Side-chain swaps in a minibinder for a four helix bundle protein

The target is a four helix bundle protein from Verrucomicrobiota, possibly shown here as a single domain.

Target sequence: MAEKPKDLEERTAEFAEAVRRFVQRLPRTVANIEDVKQLVRASGSVPANCIEANEALGNKDRVMRFRISRQEAKECQLWLRPVNAGENPDIDTERKRLRQEATS

Starting binder sequence: PLTPLEREGERIAREGRRVHAELRRLKREIDANSRPGEELSPEEEARADRLDREMDRLVRETDELIEAAERERRRR

The predicted pose of the binder on its target:
Amino acid sequence: MAEKPKDLEERTAEFAEAVRRFVQRLPRTVANIEDVKQLVRASGSVPANCIEANEALGNKDRVMRFRISRQEAKECQLWLRPVNAGENPDIDTERKRLRQEATS
Amino acid sequence: PLTPLEREGERIAREGRRVHAELRRLKREIDANSRPGEELSPEEEARADRLDREMDRLVRETDELIEAAERERRRR
């Protein structure tokens, strides 16, 4: 009865939840407000596209859904830049962790 | 007012949104023309690969921006 490894849908959903928790900790500057909007959009699209790919009926649809999900994860890395964290080390540490998760 | 680092970050973000929009446009074109069981054509794959490479470049530029910001912070 060994636990199977987390699948991609589960990992991407956990990533999106972690991003949503992280953005609550950010300083509310004008620049952060725009970046947060984009980060939340992109991070939520990652699991959504994985789900659609797993349910896709066509090969092209499935492949493109995974490519879009991967690109959305890469876009999250753009939004997780250090200027968004300000100078708070605790926030900066979580930012780096989230960028690493998006790379996986 | 934006610092030079903040301005560079906004440029990268604009380019990232543009690259993503082009990938979604490719998806729409494929949806309009696809038949079940069909695989991506070499042209469609090349377009998608080019967009992936552009996003990878932007991620690398973001990494460089992060390093520059850390150097500036340490100089204070």

Every structure and effect described here comes from computer prediction, not measurement.

Round 1. Q: Could T62S cost the starting binder some of its predicted grip on the target? A: No, the modelled grip tightens. In the binder's second helix, T62 rests against target L78. Serine keeps the hydroxyl, drops the methyl group and hydrogen-bonds to target R99 instead, while the backbone of binder L51 gains a hydrogen bond to target Q71. The smaller side chain may leave its hydroxyl freer to reach the arginine. This variant becomes the parent, the best design so far and the base for further swaps.

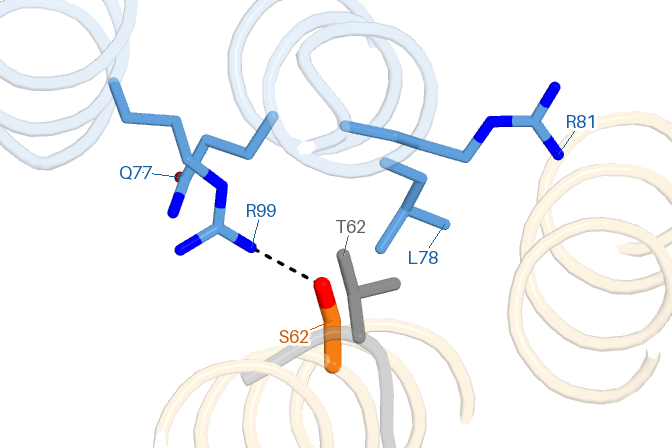
T62S near target Q77, L78, R81 and R99, with the old side chain gray, the new one orange and the target's residues blue. Here and below, any dashes link polar atoms that lie close in one sampled model; some don't hold up in repeat predictions, and the text doesn't count them.

Round 2. Q: Are L40Q and L51F together positive, negative or null for predicted affinity? A: Strongly negative, most likely. In the parent, L40 in the binder's loop lies against target K60, V63 and M64, and L51 in the second helix bonds through its backbone to target Q71. The variant cannot be placed reliably, so its contacts are unknown. A polar glutamine may suit that greasy patch poorly, or phenylalanine may be too bulky, but the effects cannot be separated. Neither swap is kept.

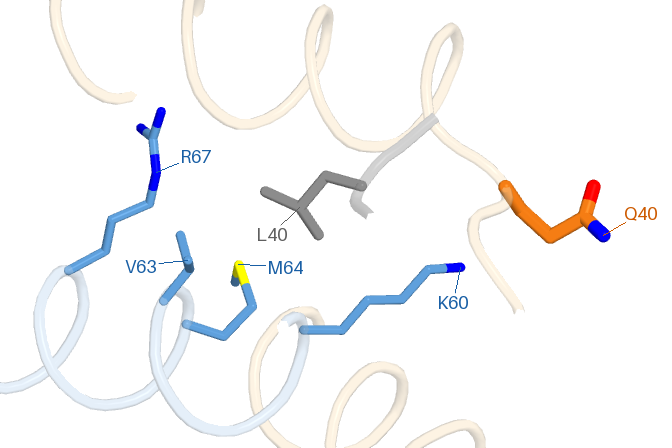
L40Q, with the variant laid onto the parent's pose, beside target K60, V63, M64 and R67.

Round 3. Q: How does the V19N variant stack up against the parent on predicted binding? A: Behind it. V19, in the binder's first helix, only grazes target Q71, whereas asparagine hydrogen-bonds to it. Meanwhile binder L51 loses its backbone bond to that same glutamine, and binder A13 loses contact with target L78. The new bond may merely replace an old one, though the contacts do not settle why the variant falls behind. The parent stands.

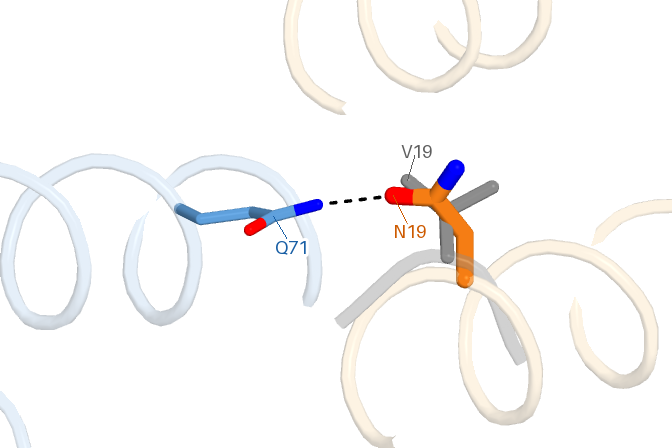
V19N beside target Q71.

Round 4. Q: Is H20A expected to be affinity-enhancing, affinity-reducing or affinity-neutral? A: Affinity-reducing. H20, in the binder's first helix, sits against target I68, Q71 and E72 and hydrogen-bonds to Q71 and E72. Alanine only brushes target Q71 and E75. A lone methyl group is probably too small to cover this part of the surface. The parent keeps its histidine.

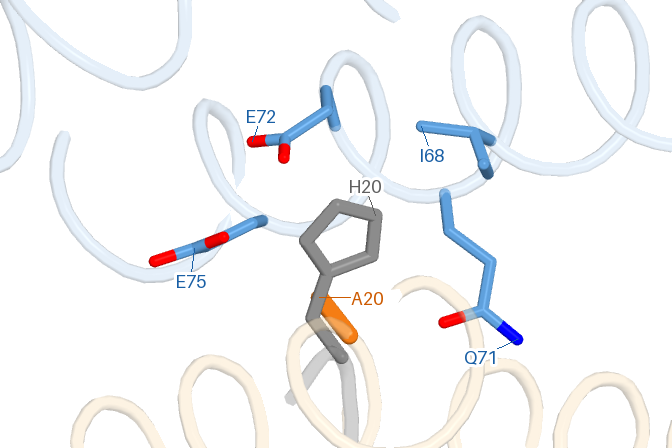
H20A with target I68, Q71, E72 and E75.

Round 5. Q: What is the likely effect of L23M? A: No real change in predicted binding. L23, in the binder's first helix, nestles among target M64, R67, I68 and Q71. Methionine holds on to M64 and Q71 but slips away from R67 and I68. Being nonpolar and similar in size, it seems to be an adequate substitute. With no gain, the swap is not kept.

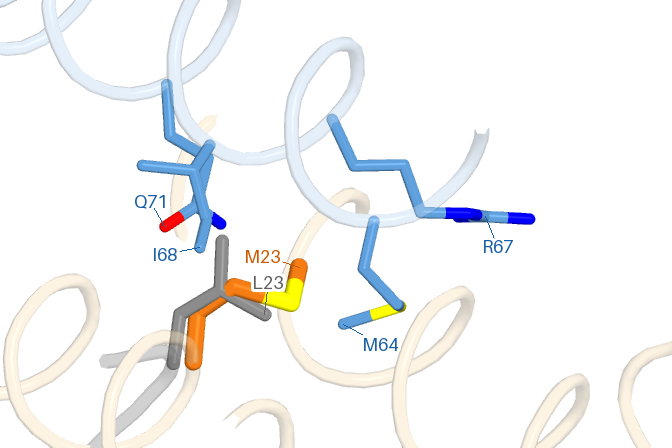
L23M with target M64, R67, I68 and Q71.

Round 6. Q: Is predicted binding preserved in the E38D variant? A: Yes, essentially preserved. E38, in the binder's loop, leans on target K60 and forms a salt bridge with it. The shorter aspartate still touches K60 but no longer makes the bridge, and the backbone of neighbouring binder E39 picks up a hydrogen bond to that lysine. The exchange may simply balance out. The parent is unchanged.

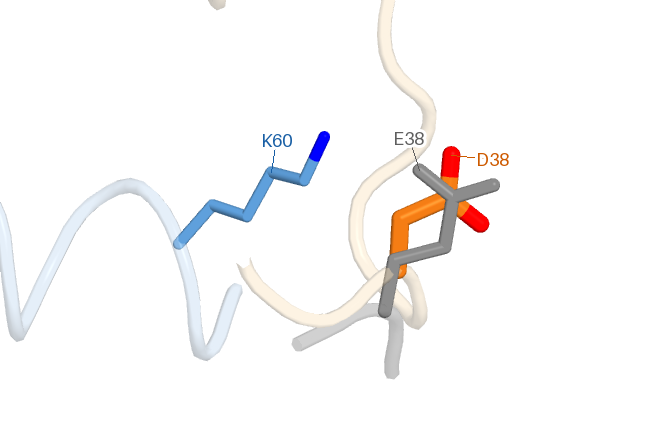
E38D beside target K60.

Round 7. Q: Could L23N cost the binder some of its predicted grip? A: Yes, the modelled grip loosens greatly. The leucine in the binder's first helix fits against target M64, R67, I68 and Q71, but with asparagine no trustworthy arrangement of the complex emerges. Since methionine is tolerated here, the likely problem is putting a shorter, polar side chain against the nonpolar M64 and I68, where an amide would give up water for little in return. Leucine stays.

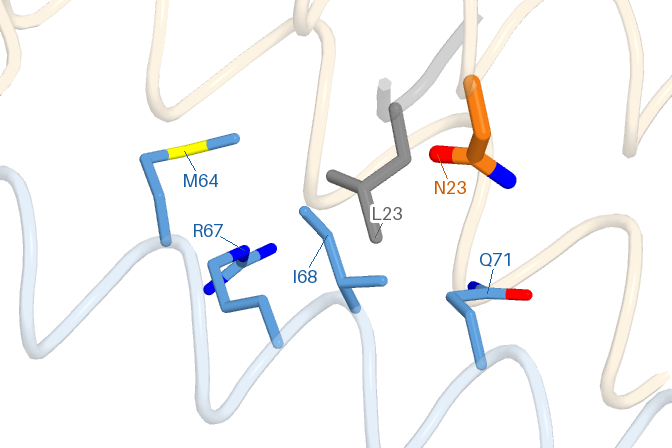
L23N with target M64, R67, I68 and Q71.

Round 8. Q: Do H20V and E38D together rate as positive, negative or null for predicted affinity? A: Positive, most likely. In the binder's first helix, valine gives up histidine's hydrogen bonds and its contact with target I68, yet still fits against target Q71 and E72. In the loop, D38 stays against target K60, trading the salt bridge for a hydrogen bond between their backbones. Binder R17 gains contact with target R41 and E75, while binder L51 loses its bond to target Q71. E38D alone was neutral, so valine probably supplies the gain, perhaps by covering the surface more fully than alanine while staying compact. Both swaps enter the new parent.

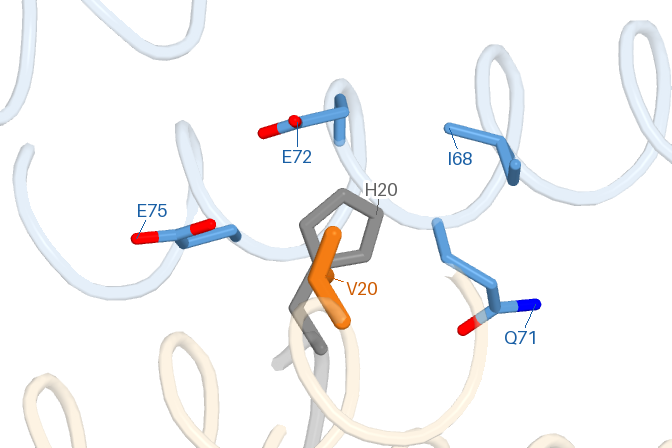
H20V with target I68, Q71, E72 and E75.

Round 9. Q: Where does the V20K variant stand against the parent on predicted binding? A: Far behind it. Lysine at this first-helix position leaves target Q71, which valine touches, and forms salt bridges with target E72 and E75. Binder L51 regains its backbone bond to target Q71, but binder E6, A13 and R17 lose contacts with target V83, L78 and Q38, respectively. Although the charges match, the long side chain may disturb how the whole helix is seated. Valine stays.

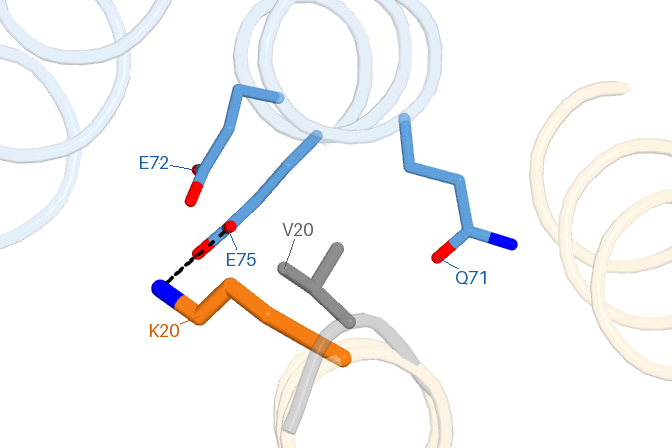
V20K with target Q71, E72 and E75.

Round 10. Q: Is the pair R14Q and M55P expected to enhance affinity, reduce it or leave it alone? A: It is predicted to reduce it sharply. In the binder's first helix, Q14 settles against target W79, which arginine only skims. In the second, M55 spans target Q71, K74 and E75, whereas proline reaches only K74. Binder I12 and R17 also lose contact with target L78 and R41, though binder E39 and V59 gain contact with target N59 and Q77. Proline tends to disrupt helices and is the natural suspect, but neither swap is tested alone. Both are dropped.

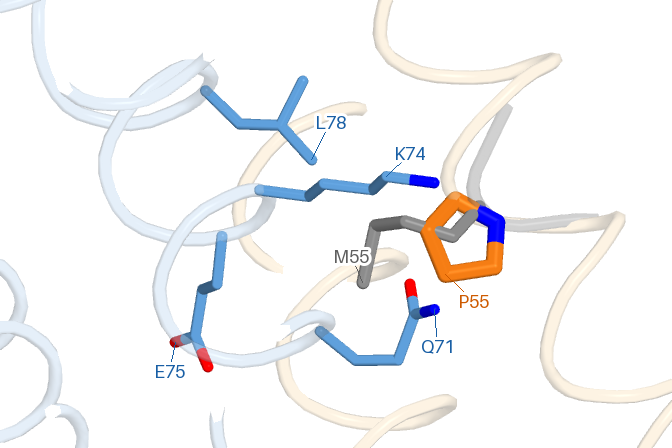
M55P with target Q71, K74, E75 and L78.

Round 11. Q: What is the likely effect of L23M now that the parent carries V20 and D38? A: Again, no real change in predicted binding. This time methionine matches leucine's contacts with target M64, R67, I68 and Q71. Binder P36 and L51 gain backbone hydrogen bonds to target N59 and Q71, and binder M55 loses touch with target E75. The site appears to accept either large nonpolar side chain. The parent keeps leucine.

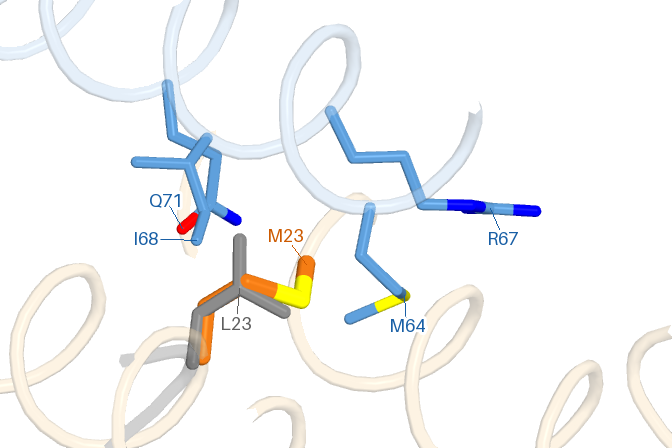
L23M beside target M64, R67, I68 and Q71.

Round 12. Q: Is predicted binding preserved when V19N is made in the current parent? A: Yes, essentially preserved. Here binder V19 has no lasting contact with the target, and asparagine again hydrogen-bonds to target Q71. Binder V59 gains contact with target K74, but binder E45 loses a salt bridge to target R67 and binder M55 parts from target E75. The swap was harmful in round 3, so its effect seems to depend on its surroundings, and in neither case does the added bond bring a gain. It is not kept.

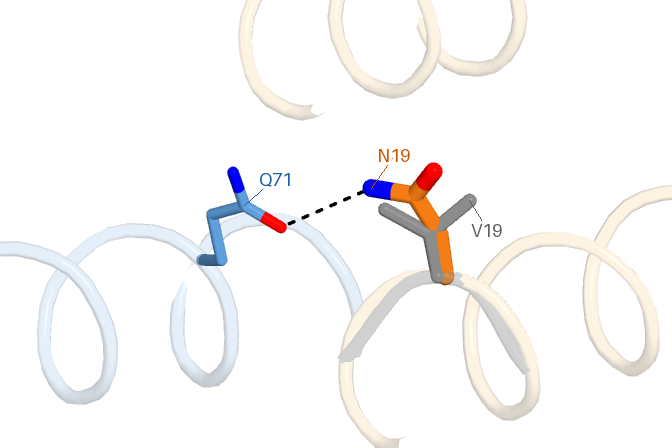
V19N next to target Q71.

Round 13. Q: Could M55V with R73Y cost the binder some of its predicted grip? A: Yes, a great deal of it. Both sit in the binder's second helix, where M55 lies across target Q71, K74 and E75 and R73 hardly reaches target P82 and G86. No dependable placement is found for the variant. Valine is shorter than methionine and less suited to a helix, but tyrosine could also be responsible. Both large losses involving M55 include a second swap, so its importance is only suggested. The parent stands.

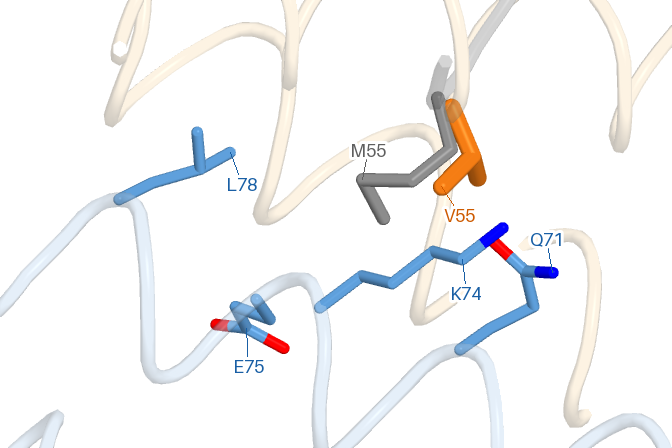
M55V, with the variant laid onto the parent's pose, beside target Q71, K74, E75 and L78.

Round 14. Q: Are L23M and D38E together positive, negative or null for predicted affinity? A: Null, most likely. Binder M23 again meets target M64, R67, I68 and Q71. Restoring glutamate in the loop loses the backbone bond and close fit to target K60, leaving only glancing contact with target N59 and K60. As in round 11, binder L51 bonds to target Q71 and binder M55 leaves target E75. Either acid seems to serve at position 38, which supports crediting valine in round 8. Neither swap is kept.

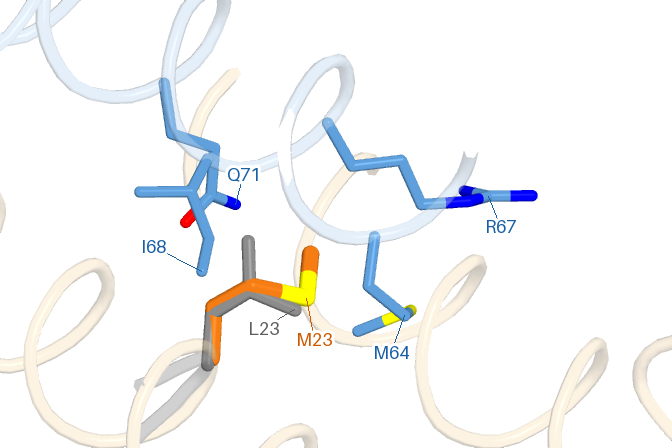
L23M among target M64, R67, I68 and Q71.

Round 15. Q: How does the D49Q variant compare with the parent on predicted binding? A: Roughly level. D49, in the binder's second helix, forms a salt bridge with target R67, which the neutral glutamine scarcely contacts. Binder D38 also loses its close fit against target K60. The bridge may be dispensable because other acidic residues, such as binder E45, also serve R67. The parent keeps aspartate.

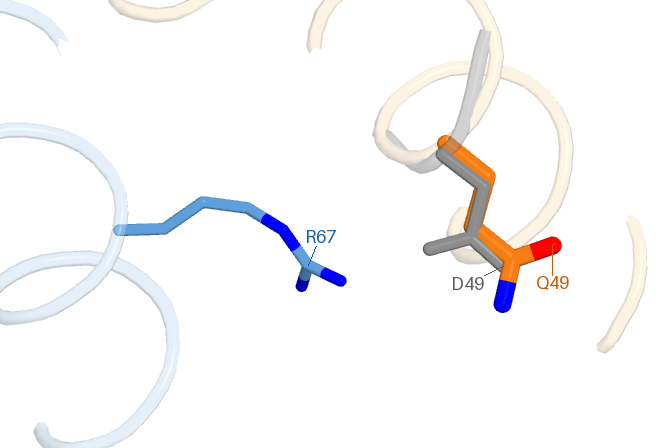
D49Q beside target R67.

Round 16. Q: Is G37Q expected to be affinity-enhancing, affinity-reducing or affinity-neutral? A: Affinity-neutral. Glycine and glutamine alike only skirt target G58 and N59 from the binder's loop, so the added side chain seems to find little to hold. Farther off, binder L2 meets target A31, the backbone of binder E6 bonds to target R81, and binder R17 forms a salt bridge with target E34, all without a net benefit. Glycine stays.

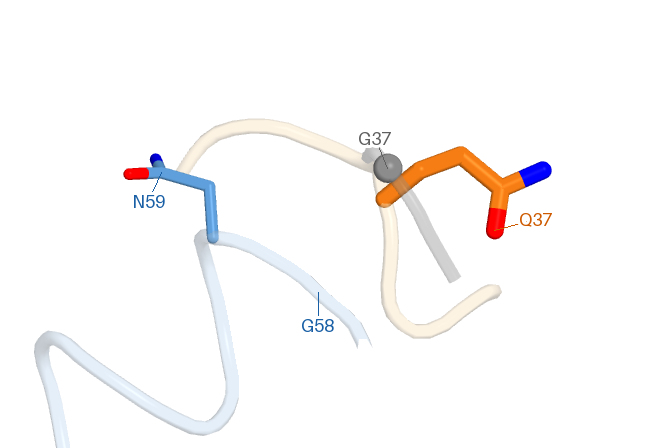
G37Q near target G58 and N59.

Round 17. Q: What is the likely effect of A13R? A: Predicted binding hardly changes. A13, in the binder's first helix, touches target L78 and W79. Arginine keeps these contacts and extends to target R81, bringing positive charges together. Binder R17 shifts from target Q38 toward W79, binder E6 leaves target V83, and binder P36 gains a backbone bond to target N59. Repulsion may cancel the benefit of the added contact. The swap is not kept.

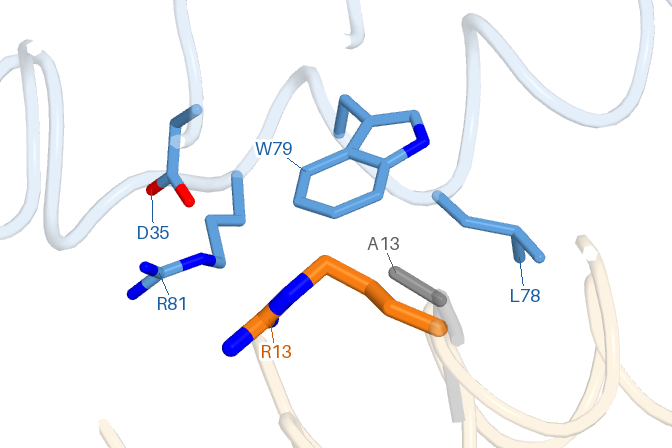
A13R with target D35, L78, W79 and R81.

Round 18. Q: Is predicted binding preserved in the A69I variant? A: Preserved and improved. A69, in the binder's second helix, falls almost short of target P82, whereas isoleucine sits against its ring. Binder R73 gains a hydrogen bond to the backbone of target G86, and the backbone of binder E6 gains one to target R81. The E6 bond also appeared in round 16 without benefit, so the likelier explanation is that the larger nonpolar side chain fills a gap and steadies this end of the interface. The swap is kept.

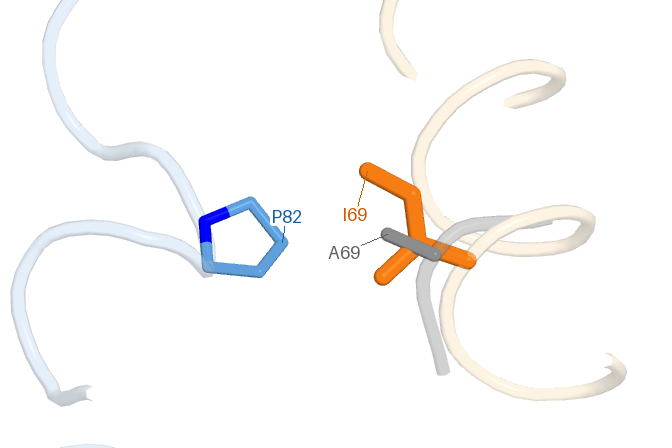
A69I beside target P82.

The best design overall comes from round 18 and carries H20V, E38D, T62S and A69I. Its interface is modelled with confidence, and it is predicted to bind far better than the starting design.

Final binder sequence: PLTPLEREGERIAREGRRVVAELRRLKREIDANSRPGDELSPEEEARADRLDREMDRLVRESDELIEAIERERRRR

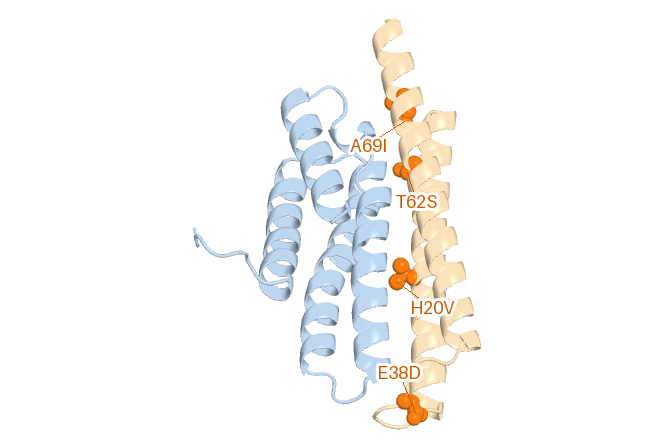
The whole final complex, with the target pale blue, the binder pale orange and the side chains that differ from the start as orange spheres.

What does this target want from a binder? The predictions favor well-fitted nonpolar side chains at binder positions 20, 23 and 69. Position 20 does best with a compact valine against target Q71 and E72, position 23 with leucine or methionine against target M64 and I68, and position 69 with isoleucine against target P82. At binder position 62, they favor serine, which hydrogen-bonds to target R99. Binder L40 and M55 look worth retaining, although each was changed only alongside another residue.

Acidic binder residues also face the target's basic ones, with E44 at target K60, D52 at R67 and R70, D56 at K74, D63 at R99 and E70 at K96, but these pairs are untested. Binder positions 13, 37, 38 and 49 tolerate the swaps tried.

The predictions argue against asparagine at binder position 23, alanine or lysine at 20, and the paired swaps involving 40 or 55. They also caution against valuing a hydrogen bond or salt bridge for its own sake: N19 and K20 each add polar contacts without improving predicted binding, while the design with V20 gives some up and comes out ahead.